Substitutions in a minibinder against a gluconate 2-dehydrogenase subunit 3 family protein

The binder covers a mostly helical surface on a gluconate 2-dehydrogenase subunit 3 family protein from Gemmatimonadota. One stretch of this surface runs from polar residues into a tryptophan and several leucines, and a second adds valines, a short loop and more leucines. The binder is a three-helix miniprotein of 73 residues. Every structure and outcome here reflects a computed picture of the interface rather than a laboratory measurement.

Target sequence: MARDGGGVYVSRVSVLAAVQPAFRAIAATVVPEAGTLDAGGWMELERIVEQALAPRSPRLQHQLVTLIRAIEWLPLLRYGRRFTRLDPRRRARVLEVLQNSPLLLLRRGFWGLRTLALMGYYARPAAAASIGYRADPRGWAARR

Starting binder sequence: SKEKEEKHKEKVREAEKAEKEDRELLDVWAEAGNNPEKVSKAREYLDAYVKYVKNGDEEKAEEAGEKYWNALV

Structure prediction before any mutation:
């Protein structure tokens, strides 16, 4: 029998909920193909990312959210605009700064965020179907 | 004018929000113990940025923002 407060005991906290617009802007920058997703595609991508984050420590989840929030607000100091208000070229420039930062935490954080975006995009059933020929073991050899 | 004052207040609110978010990242960075001089410089320039935005000194705010970014690179 279900408990009356059942949903309260299950961790349903979405890691990305507070930062969704920024996360989507970042994902569309590192995976340009994601920029054309409809609402259903974004929900699927985010579900996959959330599933990957759910078993991770609260500290890691907090650090990721903190990084995403910082990415949203960092460009204000340089460009006068939040990340989600930047054109694609400037978005790429901001992420390039993180990628090349002398600060290990920023570089590792960027790498982690990029990996999540790629995984979320390419693990969707629709994306897997579109790259089905790549799953063929001979696909790499046939490109010759 | 009223319009100018409202735009200034909006710029101040945005700067204070950016400071809050960026400072939290810098605090995480400081706890990792890497490059304490760069952390200290970044904090200094972030403080200066907010101060100049509040004072309406756009040129100095822009300069402080650029130095903040350079501390991160």
């Amino acid at each position: 029998m279900a408990r009356d407060g059942g949903g309260v005991y299950v961790s349903r906290v979405s890691v990305l909920a507070a930062v969704q617009p920024a996360f989507r802007a970042i994902a569309a920058t590192v995976v340009p193909e994601a920029g054309t997703l409809d609402a259903g595609g974004w929900m699927e991508l985010e579900r996959i990312v959330e599933q990957a984050l759910a078993p991770r420590s609260p500290r890691l989840q907090h650090q990721l959210v903190t990084l995403i929030r910082a990415i949203e607000w960092l460009p204000l100091l340089r460009y006068g605009r939040r990340f989600t208000r930047l054109d694609p070229r400037r978005r790429a420039r901001v992420l390039e700064v993180l990628q090349n930062s002398p600060l290990l935490l920023l570089r590792r954080g960027f790498w982690g965020l990029r990996t999540l975006a790629l995984m979320g995009y390419y693990a969707r059933p629709a994306a897997a179907a579109s790259i089905g020929y790549r799953a063929d073991p001979r696909g790499w050899a046939a490109r010759r | 004018s009223k319009e100018k004052e409202e735009k200034h207040k909006e710029k101040v609110r945005e700067a204070e929000k950016a400071e809050k978010e960026d400072r939290e990242l810098l605090d995480v960075w400081a706890e990792a113990g890497n490059n304490p001089e760069k952390v200290s410089k970044a904090r200094e320039y972030l403080d200066a940025y907010v101060k100049y935005v509040k004072n309406g000194d756009e040129e100095k705010a822009e300069e402080a923002g650029e130095k903040y970014w350079n501390a991160l690179v």

In the starting design, binder helix 1 lies along target T66, R69, A70 and W73 and reaches target L103, L105 and L106. Helices 2 and 3 both meet target L77, and helix 3 extends to target V94 and V97. All substitutions are in the binder, and each mutant is made from and compared with the running best, initially the starting design.

L25->H with Y49->E causes a large predicted loss of affinity. Binder L25 in helix 1 originally rests against target T66, A70 and L106, while Y49 in helix 2 covers target L77. The mutant has no reliable modelled placement, so its new contacts are unknown. Both substitutions bring more polar groups to largely nonpolar surface, a plausible cost that cannot be divided between them.

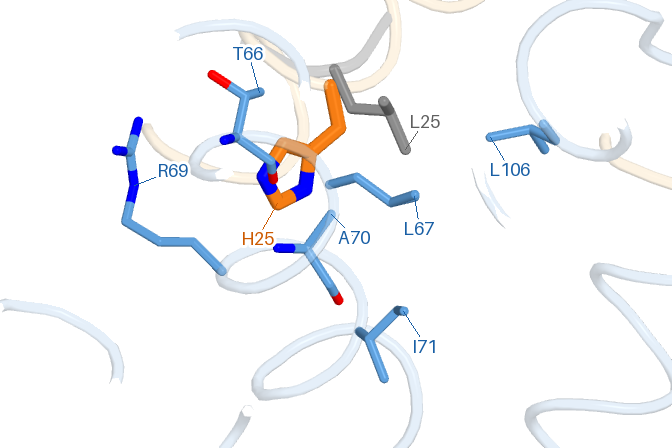
L25->H is overlaid on the earlier pose near target T66, A70 and L106, with the old side chain gray, the new one orange and target residues blue. In every panel, a dashed line is a polar contact in that particular model; a bond that most other predictions lack is treated as absent in the text.

With L25->K alone, predicted affinity decreases sharply, and the binding arrangement is again uncertain. This mutant isolates position 25. Lysine is long enough to replace leucine, but its charged tip probably finds no compensation for leaving water beside target A70 and L106.

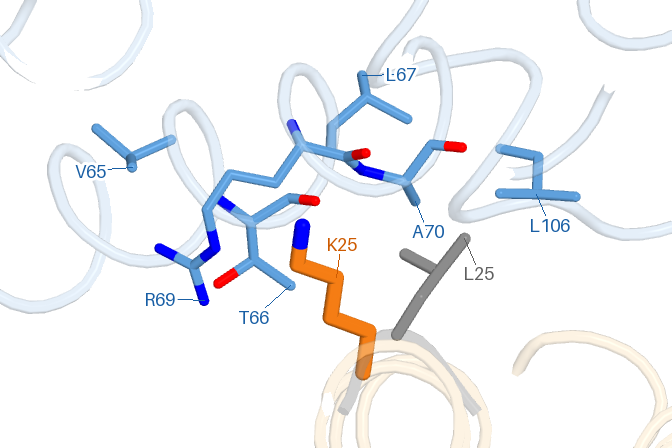
L25->K is overlaid on the earlier pose among target T66, R69, A70 and L106.

V28->A with L46->K greatly reduces predicted binding. Before the change, binder V28 in helix 1 contacts target L105, and L46 in helix 2 only grazes target L77. Afterwards the complex cannot be modelled with confidence. Alanine may leave a gap at L105, or lysine may disturb the packing of the binder's own helices.

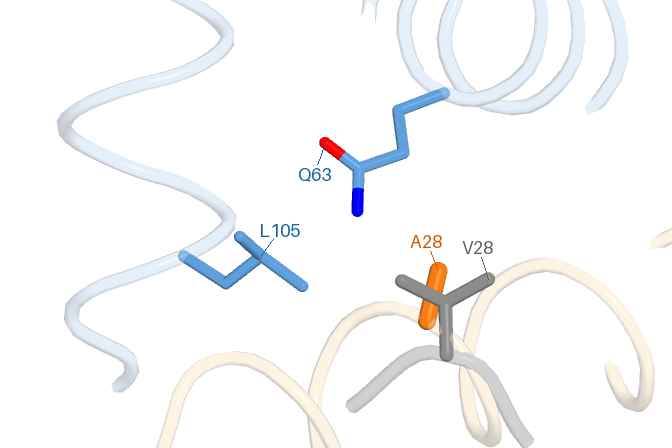
V28->A is superimposed on the earlier pose beside target Q63 and L105.

The pair K17->F and Y68->K is expected to reduce affinity severely. Binder K17 in helix 1 lies against target W73, and Y68 in helix 3 against target L74 and L77, but the mutant yields no dependable contacts to compare. Phenylalanine is chemically compatible with tryptophan, so a charge next to the leucines seems the likelier cause, although neither substitution is tested alone.

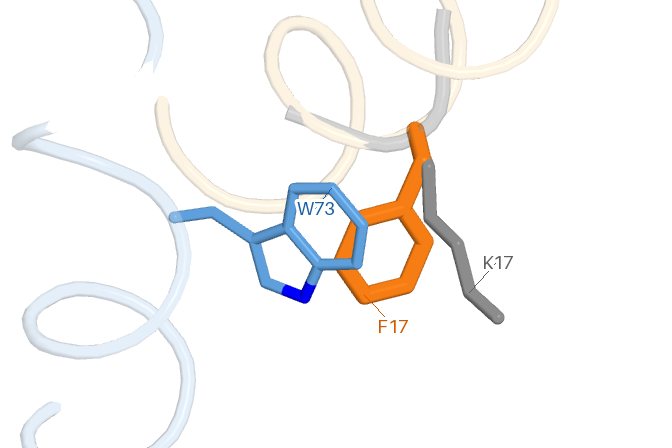
K17->F is superimposed on the earlier pose next to target W73.

E21->A with N34->E gives a large predicted gain. Binder E21 in helix 1 forms a salt bridge with target R69; alanine gives this up but still contacts R69 and W73. In the binder loop after helix 1, N34 only brushes target L104, whereas E34 lies against target L103 and L104 and hydrogen bonds to the backbone of L104 and L105. Binder V28 loses its contact with L105. The longer glutamate may anchor the loop by reaching exposed backbone amides, though alanine could also contribute. Both substitutions enter the running best.

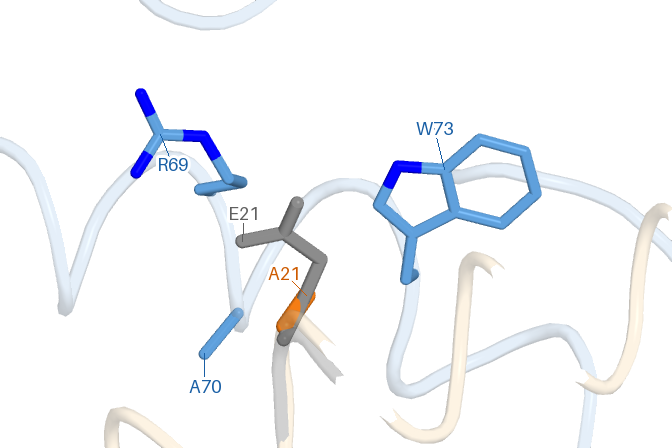
E21->A is shown with target R69, A70 and W73.

When D22->L is combined with Y68->W, predicted affinity increases. Binder D22 in helix 1 makes only marginal contact around target A70, W73, L74 and L77, while leucine settles against A70, L74 and L77. Binder W68 keeps the tyrosine's contacts with L74 and L77, and binder E14 gains one with target L76. Replacing a carboxylate with a hydrocarbon on this nonpolar patch is a reasonable explanation, but the effect is not isolated. Both substitutions are carried forward.

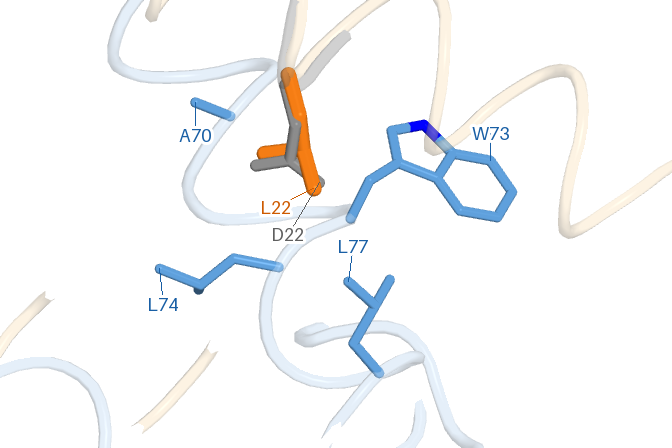
D22->L is shown facing target A70, W73, L74 and L77.

For A21->G with L25->D, predicted binding is strongly reduced. Binder position 21 loses its hold on target R69 and W73, and position 25 exchanges packing against target A70 and L106 for faint contact with T66 and A70. The neighbors rearrange: binder L22 leaves target A70 and L77 for W73, binder V28 leaves target Q63, and binder W29 picks up target L105 and L106. The result agrees with the earlier cost of a charge at position 25, and glycine may also destabilize helix 1.

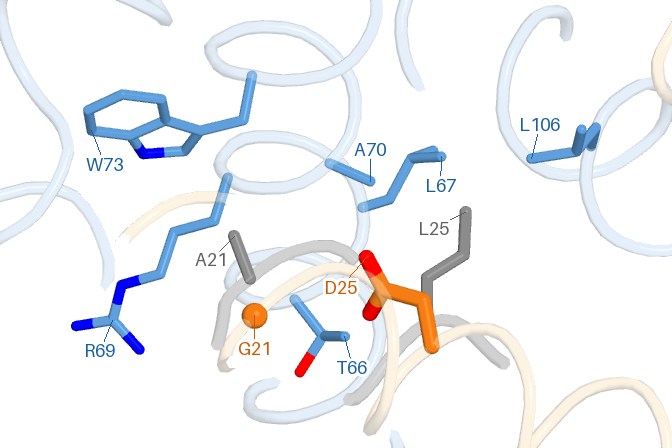
L25->D and A21->G are shown with target T66, R69, A70, W73 and L106.

N55->A leaves predicted binding essentially unchanged. Neither side chain at this helix 2 position makes a persistent contact with the target, which probably explains the tolerance. The running best keeps N55.

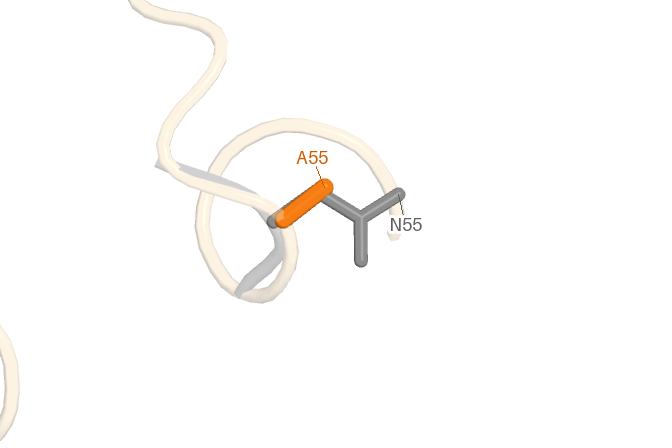
N55->A is shown with no target residue near enough to be drawn.

E24->R together with Y49->P produces a steep predicted loss. In the running best, binder E24 in helix 1 lightly touches target T66 and R69, and arginine there puts a positive charge close to that of R69. Binder P49 still contacts target L77, as the tyrosine does, but the backbone hydrogen bond from binder L72 to target S101 disappears. Charge repulsion and distortion of helix 2 by proline are both credible causes.

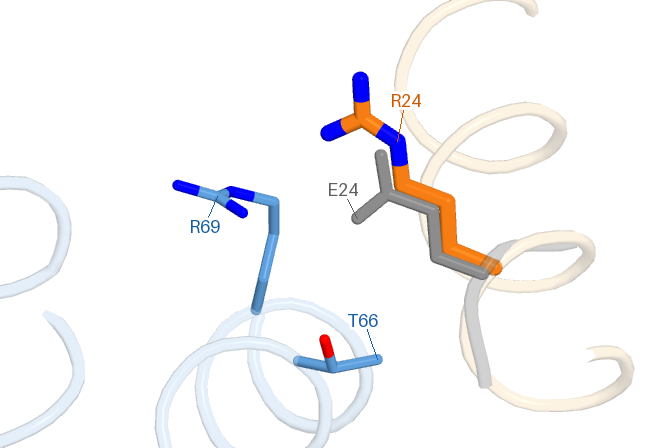
E24->R is shown beside target T66 and R69.

With A18->W and L22->Y, predicted affinity decreases greatly. In helix 1 of the running best, A18 sits against target W73 and L22 against target A70, L74 and L77. No trustworthy arrangement emerges for the mutant. Large aromatic rings one helical turn apart may crowd a region where binder and target approach closely.

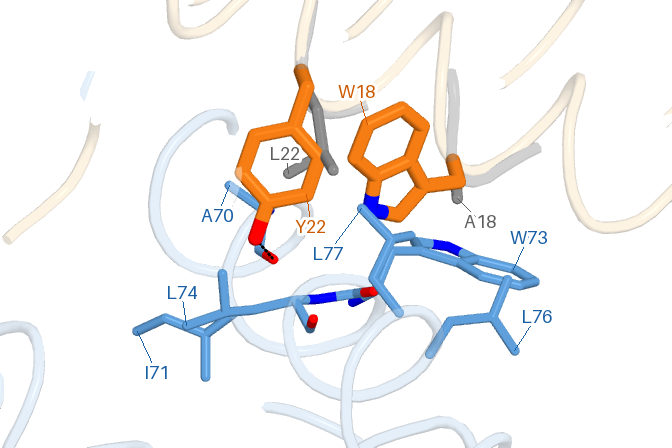
L22->Y and A18->W are shown with target A70, W73, L74, L76 and L77.

W68->L is expected to enhance affinity. The tryptophan in binder helix 3 contacts target L74 and L77, and leucine retains only L77. Elsewhere, binder V28 regains target L105, while binder N35 and W69 lose target L103 and V94, respectively. These contacts do not readily explain the gain; perhaps the smaller side chain lets the helices seat more comfortably. L68 becomes part of the running best.

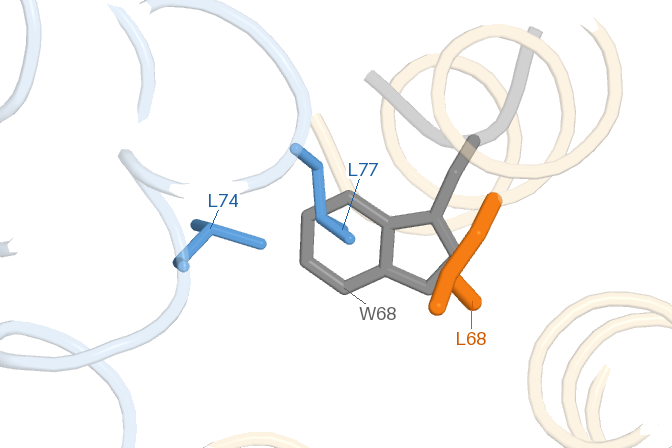
W68->L is shown next to target L74 and L77.

After K17->H and E31->D, predicted affinity stays about the same. Both sites lie in binder helix 1. Histidine rests on target W73 as lysine does, and aspartate, like glutamate, only skims target R59. The preserved contacts are consistent with the neutral outcome, and neither substitution is kept.

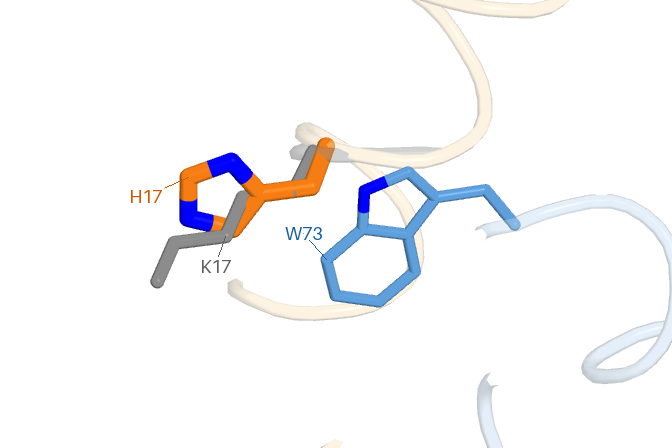
K17->H is shown against target W73.

L22->G with L72->I reduces predicted binding. Glycine gives up the contacts of binder L22 with target A70 and L77 and scarcely reaches L74. In binder helix 3, I72 contacts target L74 in place of the backbone hydrogen bond that L72 makes to target S101, and binder W69 shifts from target V97 to V94. Either the missing side chain at position 22 or the altered end of helix 3 could be responsible.

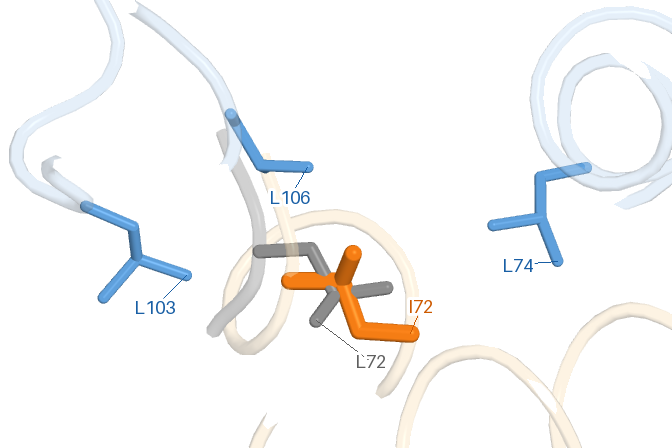
L72->I is shown among target L74, L103 and L106.

Combining L22->D with L68->F brings a predicted loss. Aspartate at binder position 22 keeps target L74 but loses A70 and L77. Binder F68 adds L74 to its contact with L77, and binder N35 and W69 recover target L103 and V94. The same contacts accompany W68, so their return need not signal an advantage. The charge at 22, the aromatic ring at 68 or both may account for the result.

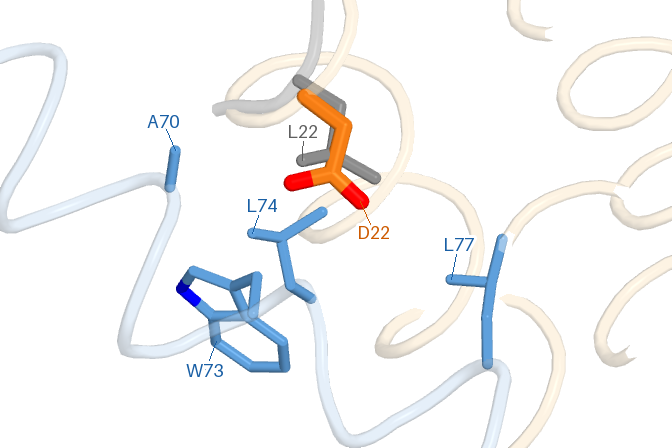
L22->D is shown with target A70, W73, L74 and L77.

A18->W on its own makes predicted affinity decrease sharply. Alanine contacts just target W73, whereas tryptophan spreads over target W73, L76 and L77 and hydrogen bonds to the W73 backbone. However, binder E14 loses target L76, binder L22 loses target L77, and binder L25 loses target L106. The bulky ring appears to make its own contacts at the expense of the fit along helix 1. It could likewise account for much of the loss seen alongside L22->Y.

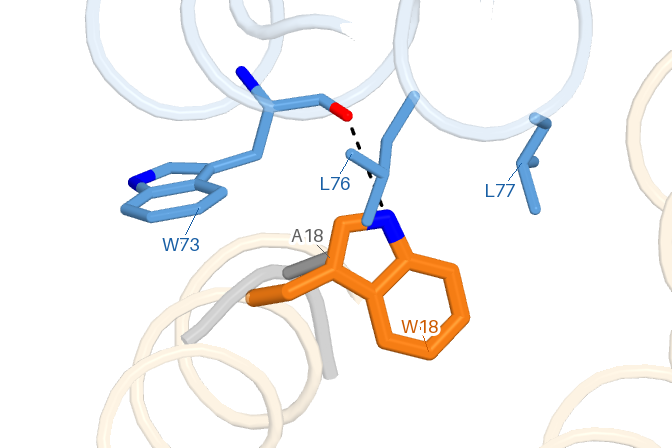
A18->W is shown beside target W73, L76 and L77.

With A32->L, predicted binding is effectively unchanged. Binder A32, near the end of helix 1, has no lasting contact with the target, and leucine reaches target L105. This added contact may be too peripheral to matter, and the substitution is not carried forward.

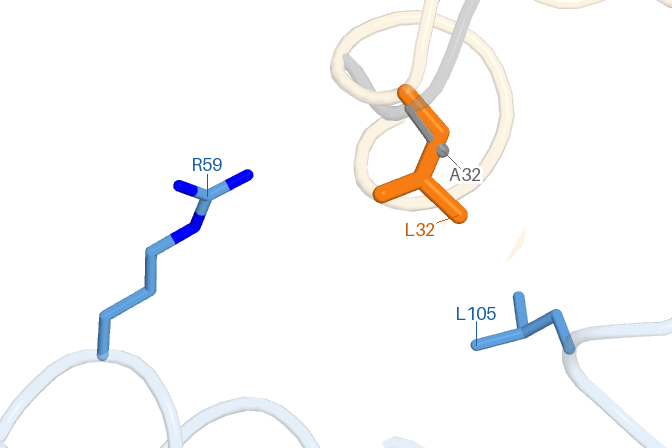
A32->L is shown near target R59 and L105.

The best design overall is the mutant produced by W68->L. It differs from the start by E21->A, D22->L, N34->E and Y68->L, with a large predicted gain in affinity and a confidently modelled interface.

Final binder sequence: SKEKEEKHKEKVREAEKAEKALRELLDVWAEAGENPEKVSKAREYLDAYVKYVKNGDEEKAEEAGEKLWNALV

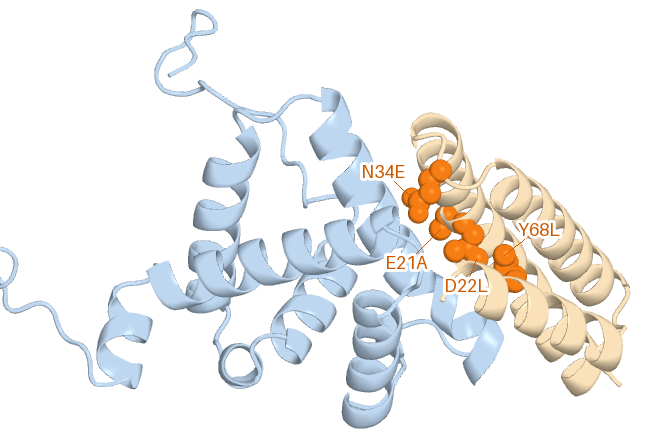
The whole final complex is shown with the target pale blue, the binder pale orange and the side chains that differ from the start as orange spheres.

For this target, the predictions favor a closely fitting, largely nonpolar face on binder helix 1. Single substitutions support a small residue at 18 against target W73 and leucine at 25 against target A70 and L106. Paired substitutions suggest alanine at 21, leucine at 22 against target A70, L74 and L77, and valine at 28 near target L105. From the other helices, binder Y49 and L68 cover target L77, with leucine preferred to tryptophan at 68. Binder W29 and W69 contact target L103 and the region around L74 and V97, respectively, but are not varied.

Around this core, the favored design places binder E34 at the backbone of target L104 and L105, and binder E24 in a salt bridge with target R69. Binder positions 31, 32 and 55, and histidine at 17, show little sensitivity in these comparisons. The predictions most clearly disfavor a charge at 25 and a bulky ring at 18. With less certainty, they also argue against charges at 22, 46, 49 or 68, a positive residue facing target R69, and glycine or proline within the contacting helices.